# Covering a Helix and a Strand on a Phosphoribulokinase / Uridine Kinase Family Protein

The surface to be covered has two main parts. One is a target helix that offers F18, R21, L22, Q25 and N29; the other is a target strand running from K130 to I135, with Y131 and I133 facing the binder. Loops at the edge add M1, I2, R148, S150 and T151. The surface is therefore greasy in the middle, with charged and polar groups around it. It belongs to a phosphoribulokinase / uridine kinase family protein from Clostridia, shown here perhaps as a single domain.

Target sequence: MIKIVLIAGPSSSGKTSFVHRLSVQLRVNGLKPFPISLDNYFLPRDKTPKDEFGNYDFESIDALGLNLFNNQIIKLIQGEEVELPIFNFKKGEREKNGKIVRLEGDQIILVEGIHSLNDRLTKEIPKDNKYKIYISALTQLNLDEHNRISTKTRHF

The binder is a 66-residue miniprotein. Its first strand pairs with the target strand, its first helix lies against the target helix, its second helix reaches N29, and its third helix makes no steady contact.

Starting design, the first baseline: DIEAIVDNLTIEEDIIIVVINLIAPIIKKGDKKQRRKGRRILERLKKKYKDNPKLRREFEKVEKQI

Folding the sequences together gives this model.
Amino acid sequence: MIKIVLIAGPSSSGKTSFVHRLSVQLRVNGLKPFPISLDNYFLPRDKTPKDEFGNYDFESIDALGLNLFNNQIIKLIQGEEVELPIFNFKKGEREKNGKIVRLEGDQIILVEGIHSLNDRLTKEIPKDNKYKIYISALTQLNLDEHNRISTKTRHF
Amino acid sequence: DIEAIVDNLTIEEDIIIVVINLIAPIIKKGDKKQRRKGRRILERLKKKYKDNPKLRREFEKVEKQI
């Protein structure tokens, strides 16, 4: 069964609007979206990679606590309680206390971000629990005018 | 593996197709309560979008899978 929906797309792709509208449609249909923000999984500043100009590279996949994310998502999917991190951007570190949560039986996790489709983010999560969505509405339309892309196309 | 590519021109239909594909495994593999709920959702969507030819074809595809 699908337990997590992973949504990626370039900046300004309408990704946030899509996630909001999907959430509304899930709720209207009696399903329960459970949003998890990747922003809370940033590593401490002293472990954050730097770009070629010496600035912190928050867009690097290595800026995220991947092992923590994978372990917590698996526990949630298995019905276990976890303490989700809360990241303090002012201090550049995690808050001492996070948010204690457990998935309700029919909840579906929603994650969006530039790294949501990166296999390293979800390598421990079973394939049949994942549903991956790419938002290409502004710049990545189907280039073959005689082909129509279905949301059920699995080999893209 | 990407399950869906969303087009801004068809975003409303694409969202409903995503919802259908999320409930299909619930109907196929869920417990008795989950299967009943998933079927009820699917039937509600079929009624709401009965006049949409694209979504009717998607409902037919899902019915064959479950």

Nothing here was tested at the bench: structures and outcomes alike are computed by a model.

## N21W and V62W

Binder N21, on the first helix, hydrogen-bonds to target Y131 and packs against it. V62, on the third helix, has no steady target contact. The variant replaces both with tryptophan.

By the model, it is far less likely to bind, and the baseline stays. W21 still packs on Y131 but the hydrogen bond is gone, and binder A4 loses its packing on the same tyrosine. W62 touches nothing steadily. Probably the bulky indole fits poorly where a small polar side chain sat.

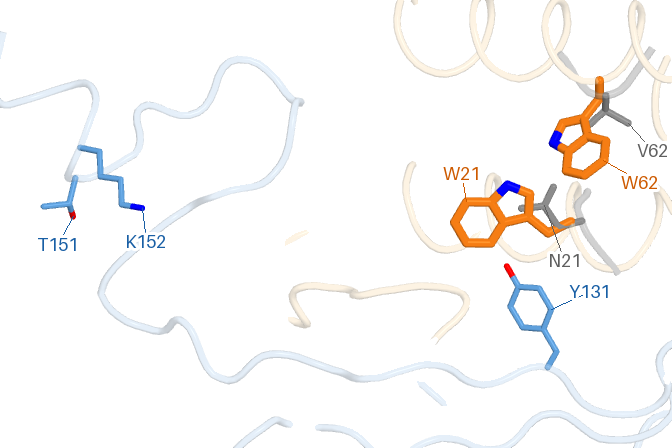
Close-up of N21W and V62W with target residues Y131, T151 and K152; the old side chains are gray, the new ones orange and the target's residues blue. Only one of the repeated predictions is pictured each time, with dashes for its possible hydrogen bonds; only those that persist from model to model count as bonds in the text.

## E3H, E12T, L22D and K37Q

Four binder residues with target contacts change here. E3 packs on Y131 and pairs backbone to backbone with K132. E12 forms a salt bridge with R21, L22 packs on I2, V5 and Y131, and K37 forms a salt bridge with D106 and a hydrogen bond to the backbone of G30.

The predicted affinity is much lower, so none of the edits is kept. The model no longer settles on a way for the binder to dock, which leaves no new contacts to read. L22D is a likely contributor, since it sets a negative charge against nonpolar I2 and V5, but the four edits cannot be separated.

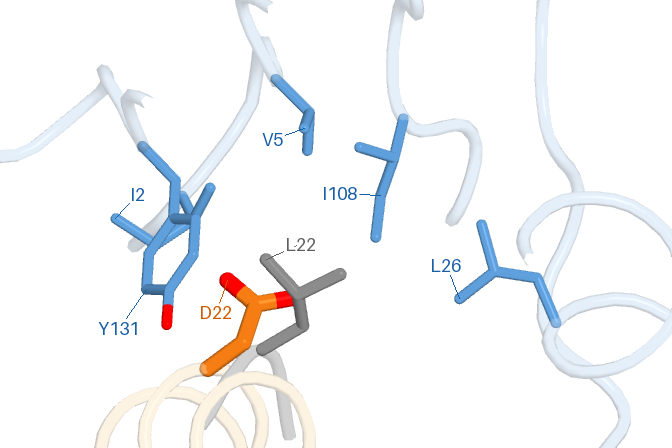
Close-up of L22D, laid onto the earlier design's pose, with target residues I2, V5, L26, I108 and Y131.

## I5T, I16F, V18Y and V62W

Binder I5 packs on F156 from the strand. On the first helix, I16 packs on Q25, and V18 packs on L22, Y131 and I133. V62 again starts without a steady contact.

This variant is a much poorer predicted binder than the baseline, which is retained. Its docking is too uncertain to interpret residue by residue. One plausible cause is V18Y, because tyrosine is far larger than the valine it replaces among three target side chains.

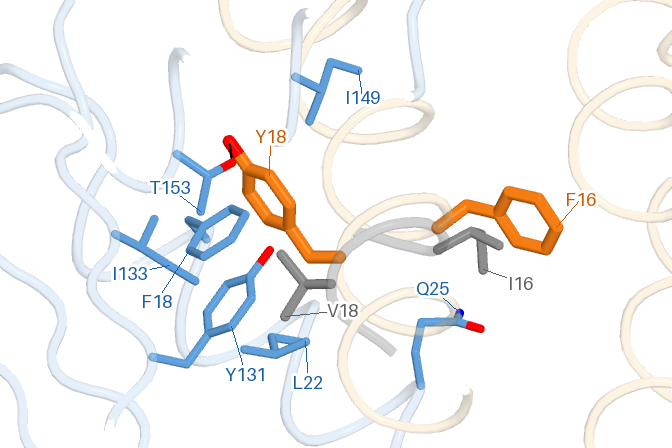
Close-up of V18Y and I16F with target residues including F18, L22, Q25, Y131 and I133.

## D1N, I2Y, I5Q and D14L

At the start of the binder, D1 only grazes K132, while I2 packs on L117 and Y134. I5 packs on F156, and D14, on the first helix, has no steady contact.

The model sees essentially no change in binding, and the baseline is not replaced. The binder shifts. N1, Y2 and Q5 make no steady contacts, and E3 loses both its packing and its backbone pairing. L14, however, now packs on F18 and T151. Greasy contact gained at position 14 may offset what the strand gives up.

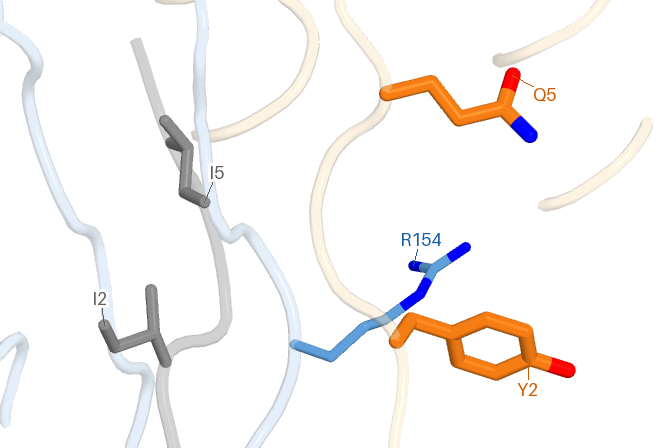
Close-up of I2Y and I5Q near target residue R154, with the old binder laid onto the new pose.

## I2P, K29I, L45E and Q65M

I2 packs on target L117 and Y134, and L45, on the binder's second helix, packs on N29. K29 and Q65 have no steady target contact.

The modelled interaction becomes far weaker, and the baseline carries on unchanged. No dependable docked arrangement emerges. Proline restricts the backbone, so I2P may disturb the lead-in to the pairing strand, though L45E or the other two edits could equally matter.

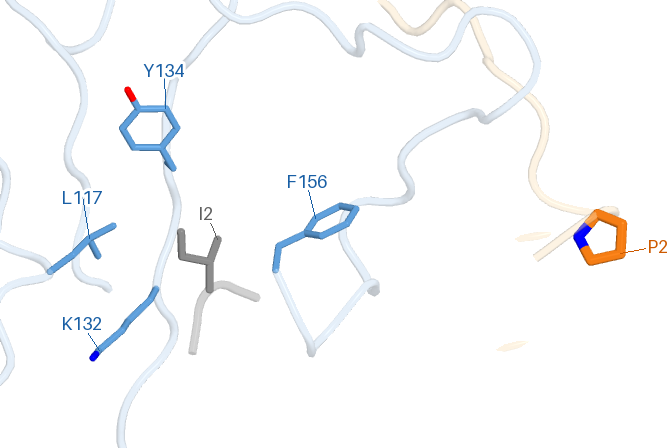
Close-up of I2P, laid onto the earlier design's pose, with target residues L117, K132, Y134 and F156.

## A4I, I11E, I17M and L22I

Binder A4 packs on Y131 and I133 and pairs through its backbone with K132 and Y134. I11 packs on F18 and R21, and L22 on I2, V5 and Y131. I17 has no steady contact.

These edits are expected to reduce affinity severely, and they are dropped. The model gives no reliable placement for the binder. I11E is a reasonable suspect, because it exchanges a greasy side chain beside F18 for a charged one; nearby R21 evidently does not make up for the whole set.

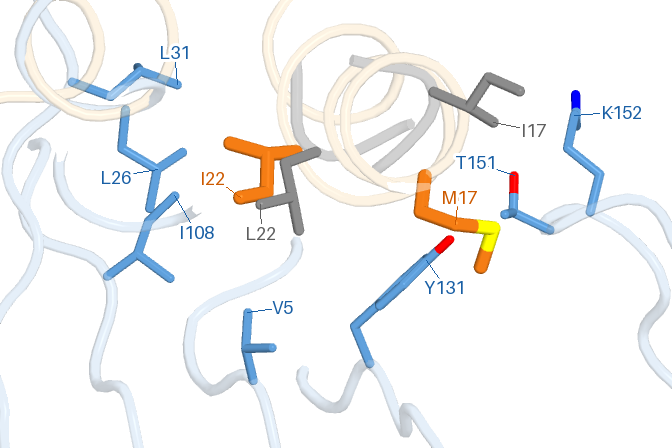
Close-up of L22I and I17M, laid onto the earlier design's pose, with target residues including V5, L26, L31 and Y131.

## I15Q and K29L

I15 sits at the center of the helix contact, packing on F18, R21, L22 and Q25. K29, near the end of the same binder helix, has no steady contact.

The variant is less likely to bind, by the model, and the baseline holds. Q15 still packs on all four target residues, and L29 just brushes M1, while the pose shifts and A4 loses its packing on Y131. The polar glutamine may suit F18 and L22 less well than isoleucine did, but K29L changes too.

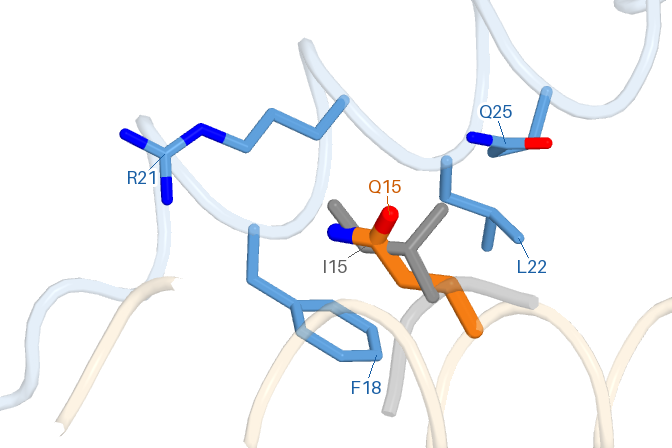
Close-up of I15Q with target residues F18, R21, L22 and Q25.

## D1S and V6I

D1 lightly touches K132. V6, on the binder's strand, packs on F18 and I135 and pairs backbone to backbone with Y134 and S136.

Predicted affinity is about level with the baseline, which remains in place. That is surprising on the contacts alone: S1 and I6 make no steady ones, and A4 loses its packing on Y131. Nothing in the modelled contacts accounts for the lack of a penalty.

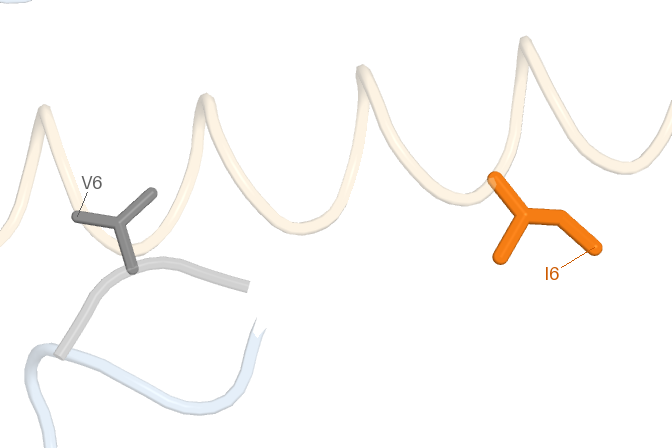
Close-up of V6I, with the old binder laid onto the new pose and no target residue near enough to be drawn.

## D1Q, A4L, I15G and N21Y

Here the light touch of D1 on K132, the strand contacts of A4, the central packing of I15 and the hydrogen bond from N21 to Y131 are all in play at once.

The result is a far poorer predicted binder, and the baseline stands. Q1 gains a hydrogen bond to K127, and L4 keeps the packing and backbone pairing of A4. But G15 only grazes Q25, Y21 only grazes Y131, and V18 loses Y131. Glycine has no side chain to cover F18 and L22, which probably costs much of the contact, though N21Y may share the blame.

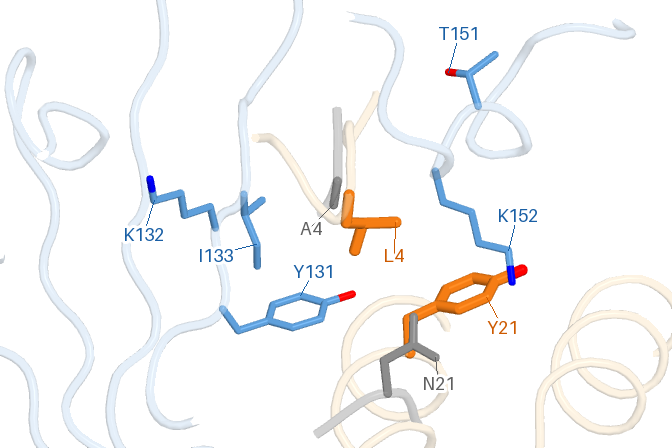
Close-up of A4L and N21Y with target residues Y131, K132, I133, T151 and K152.

## E3F, R44N, V62I and Q65K

Binder E3 packs on Y131 and pairs with K132 through its backbone. R44, on the second helix, lightly touches V28 and N29. V62 and Q65 face no steady target contact.

Binding is predicted to be roughly unchanged, so the baseline is kept. F3 packs on K132 but loses the backbone pairing, N44 has no steady contact, and the two third-helix edits remain away from the target. I2 trades L117 for Y131. These gains and losses may simply balance.

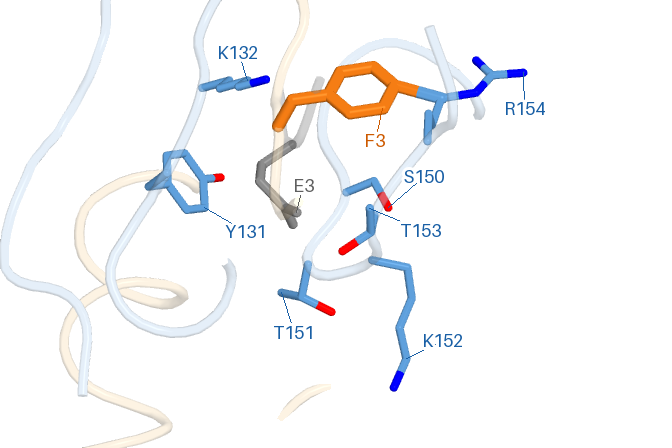
Close-up of E3F with target residues including Y131, K132, T151 and K152.

## I2T and E58N

I2 packs on target L117 and Y134; E58, on the third helix, has no steady contact.

The model rates this variant and the baseline about equally, and the baseline is not updated. T2 gives up the packing but pairs backbone to backbone with K132, and binder N8 now packs on T139. N58 still touches nothing steadily. The new pairing may compensate for the lost greasy contact.

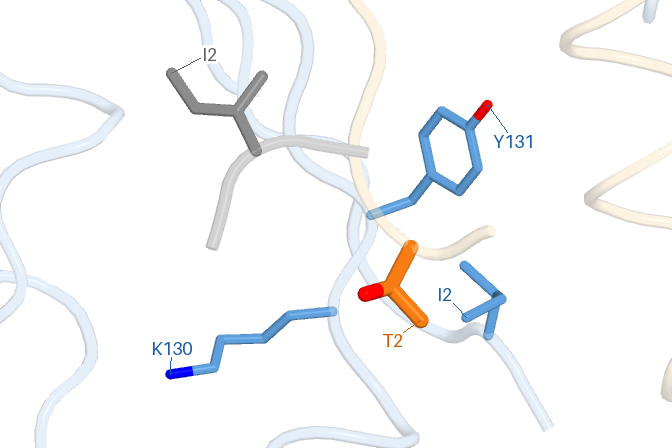
Close-up of I2T with target residues I2, K130 and Y131, with the old binder laid onto the new pose.

## I11S and I26V

Both residues are on the binder's first helix: I11 packs on F18 and R21, and I26 packs on M1.

The predicted interaction is drastically weakened, and the baseline stays as it was. The binder has no trustworthy docked position. I11S is the larger chemical change, as small, polar serine can cover little of F18, but the pair was not split.

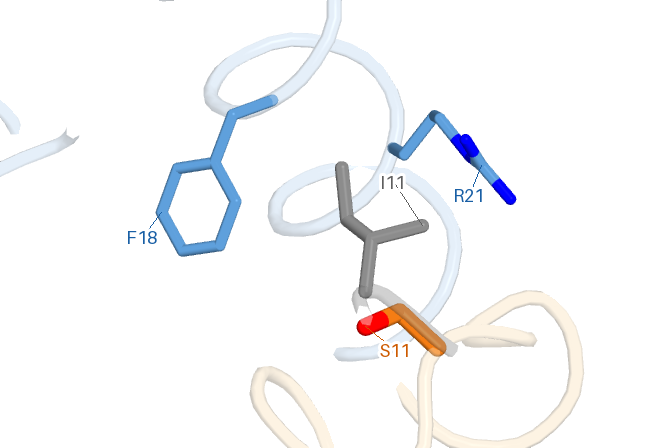
Close-up of I11S, laid onto the earlier design's pose, with target residues F18 and R21.

## K37H and L45Y

Two second-helix residues change. K37 forms a salt bridge with D106 and a hydrogen bond to the backbone of G30, and L45 packs on N29.

This variant is a better predicted binder, and both edits enter the baseline. H37 gives up the salt bridge and hydrogen-bonds to the backbone of N29 instead. Y45 keeps the packing on N29 and adds hydrogen bonds to Q25 and N29, while N21 loses its hydrogen bond to Y131. Tyrosine's mix of aromatic ring and hydroxyl plausibly suits this polar patch, though K37H came with it.

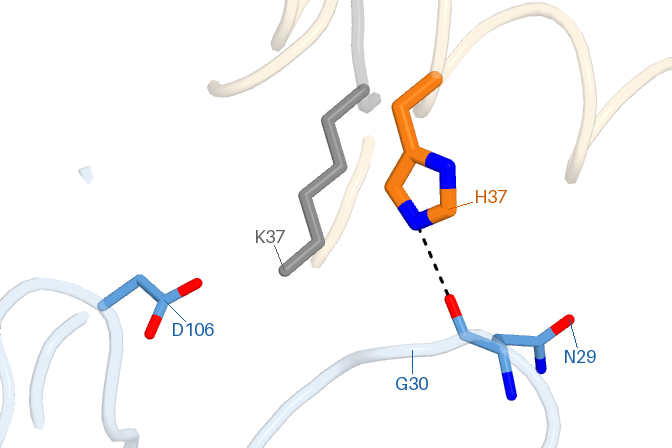
Close-up of K37H with target residues N29, G30 and D106.

## I2N, A4F, I15V and K54L

Against the updated baseline, I2 still packs on L117 and Y134, A4 on Y131 and I133, and I15 on F18, R21, L22 and Q25. K54, on the third helix, has no steady contact.

The edits together are expected to enhance affinity, and all four are carried forward. The side chain of N2 hydrogen-bonds to the backbone of K127 and K130, and its own backbone pairs with K132. F4 packs on Y131 and K152 and keeps its strand pairing. V15 retains all four contacts, L54 touches nothing steadily, and N21 regains its bond to Y131, although E3 loses its contacts. A likely reason is that N2 and F4 add polar and aromatic contacts, but no single edit is isolated.

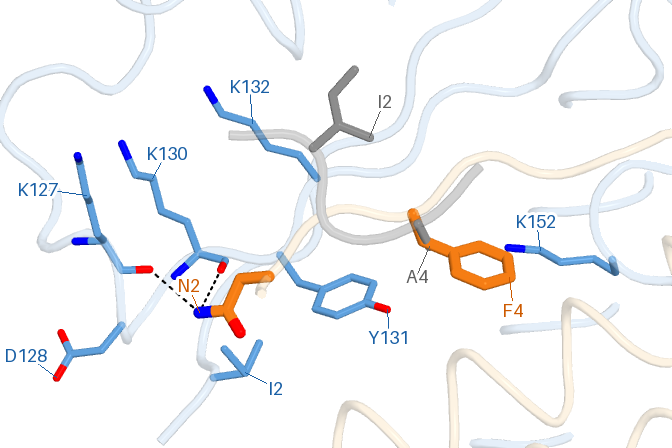
Close-up of A4F and I2N with target residues including K127, K130, Y131, K132 and K152.

## D7N, L9I, I23E and Q34N

Binder D7 packs on S150 and hydrogen-bonds to the backbone of T151, and L9 packs on R148 and S150. I23 and Q34, on the first and second helices, only skim L31 and M1.

The model predicts much weaker binding, so the baseline keeps its original residues here. No convincing docked pose remains. I23E may hurt by placing a charge near nonpolar L31, but the loop edits alter closer contacts and could matter as much.

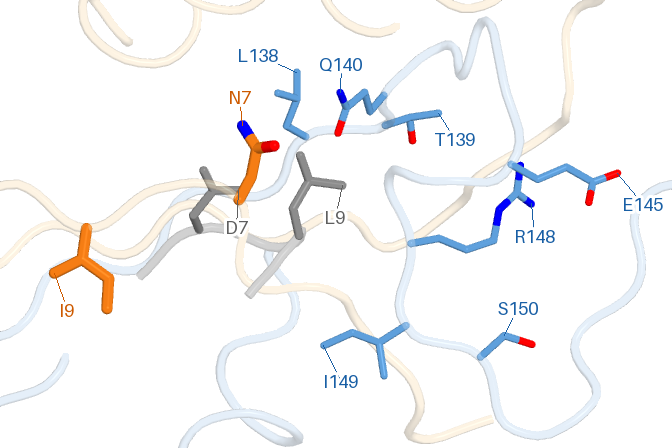
Close-up of D7N and L9I with target residues including R148, I149 and S150.

## K29L and L54F

K29 now lightly touches M1, and L54, acquired with the current baseline, has no steady contact.

Predicted affinity is lower, and neither edit is adopted. L29 still only brushes M1, and F54 still lacks a steady contact. F4 loses its packing on K152, but these small changes do not clearly explain the drop.

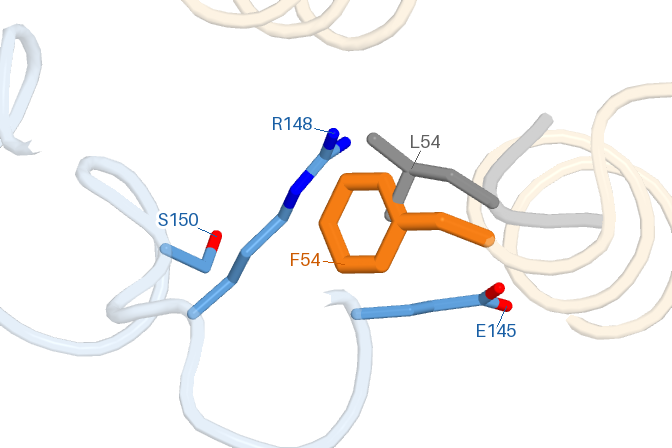
Close-up of L54F with target residues E145, R148 and S150, with the old binder laid onto the new pose.

## I11M, V15F, I41S and Y45S

I11 packs on F18, V15 on F18, R21, L22 and Q25, and I41 on N29. Y45 packs on N29 and hydrogen-bonds to both Q25 and N29.

By the model, this variant is far less likely to bind, and the baseline survives. M11 merely grazes R21, F15 loses Q25, and S45 has no steady contact. S41 does gain a hydrogen bond to N29, and a few residues elsewhere find new packing. Replacing tyrosine with small serine probably forfeits much at position 45, but the other edits are entangled with it.

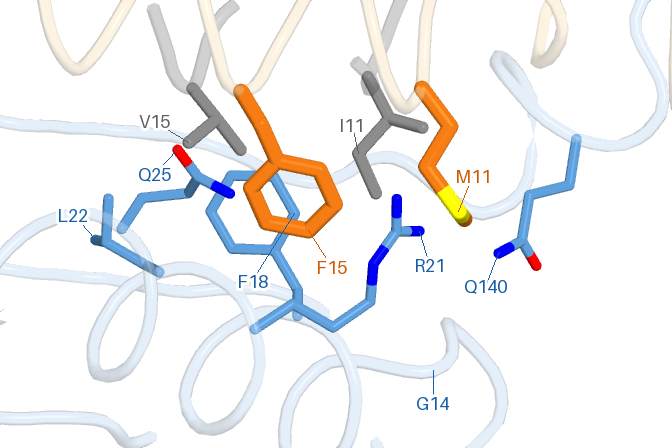
Close-up of V15F and I11M with target residues including F18, R21, L22 and Q25.

## N8G and I26M

N8, in the loop after the binder's strand, skims S13 and S136. I26 packs on M1.

The prediction barely distinguishes this variant from the baseline, which remains the reference. G8 just touches T139, and M26 packs on L31 as well as M1. F4 loses K152, while I11 regains R21. Methionine is also nonpolar, which may be why it is tolerated beside M1.

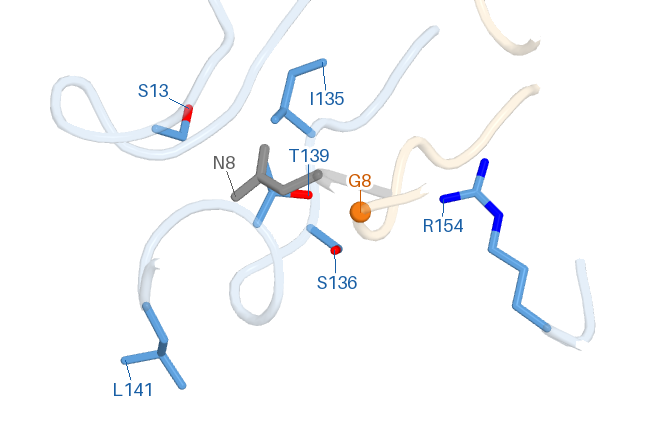
Close-up of N8G with target residues including S13, I135, S136 and T139.

## The best predicted design

The strongest predicted binder is the baseline carrying K37H, L45Y, I2N, A4F, I15V and K54L. It is predicted to bind better than the starting design, and its modelled interface is confident.

Final design: DNEFIVDNLTIEEDVIIVVINLIAPIIKKGDKKQRRHGRRILERYKKKYKDNPLLRREFEKVEKQI

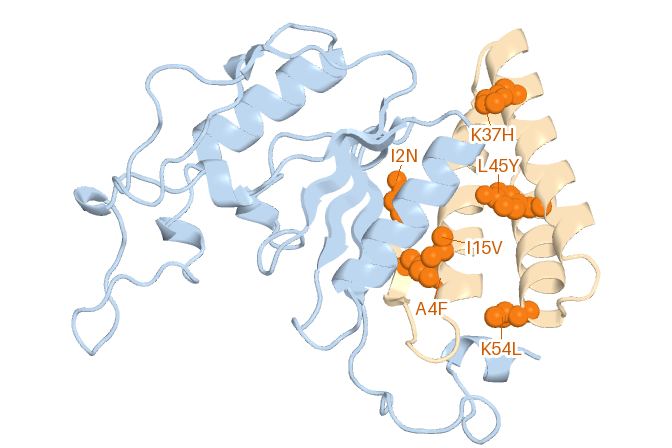
The whole final complex, with the target pale blue, the binder pale orange and the side chains that differ from the start shown as orange spheres.

## What this target wants from a binder

The predictions favor a greasy first helix against the target's F18 and L22. At position 15, isoleucine and valine both serve, while the variants with glutamine, glycine or phenylalanine all fare worse. Position 11 looks best as isoleucine: glutamate, serine and methionine each appear in variants that fall sharply. Valine at 18 and leucine at 22 fill the nonpolar surface by Y131, and the sets that change them also fail. All these losses came with companion edits, so they are strong hints rather than proofs.

Around that core, the target appears to reward polar groups that match its own. Asparagine at 21 bonds to Y131, and variants with tryptophan or tyrosine there do much worse. Glutamate at 12 pairs its charge with R21, and aspartate at 7 reaches the backbone of T151. Tyrosine at 45 packs and hydrogen-bonds around Q25 and N29, whereas the sets with glutamate or serine there do badly.

On the strand, backbone pairing with K132 and Y134 is the frame. Phenylalanine at 4 adds contact with Y131 and K152, and asparagine at 2 reaches the backbone of K127 and K130, though these two arrived together. Position 2 also tolerates threonine and tyrosine in the model; proline appears only in a failing set.

What to avoid, then, is charge against the greasy center, lost side-chain volume at 15, and oversized residues at 18 or 21. Leucine at 29 is also best avoided, since both variants carrying it are predicted to be poorer, for reasons the contacts leave open. The third helix makes no steady contact, so edits there offer little direct purchase on the target.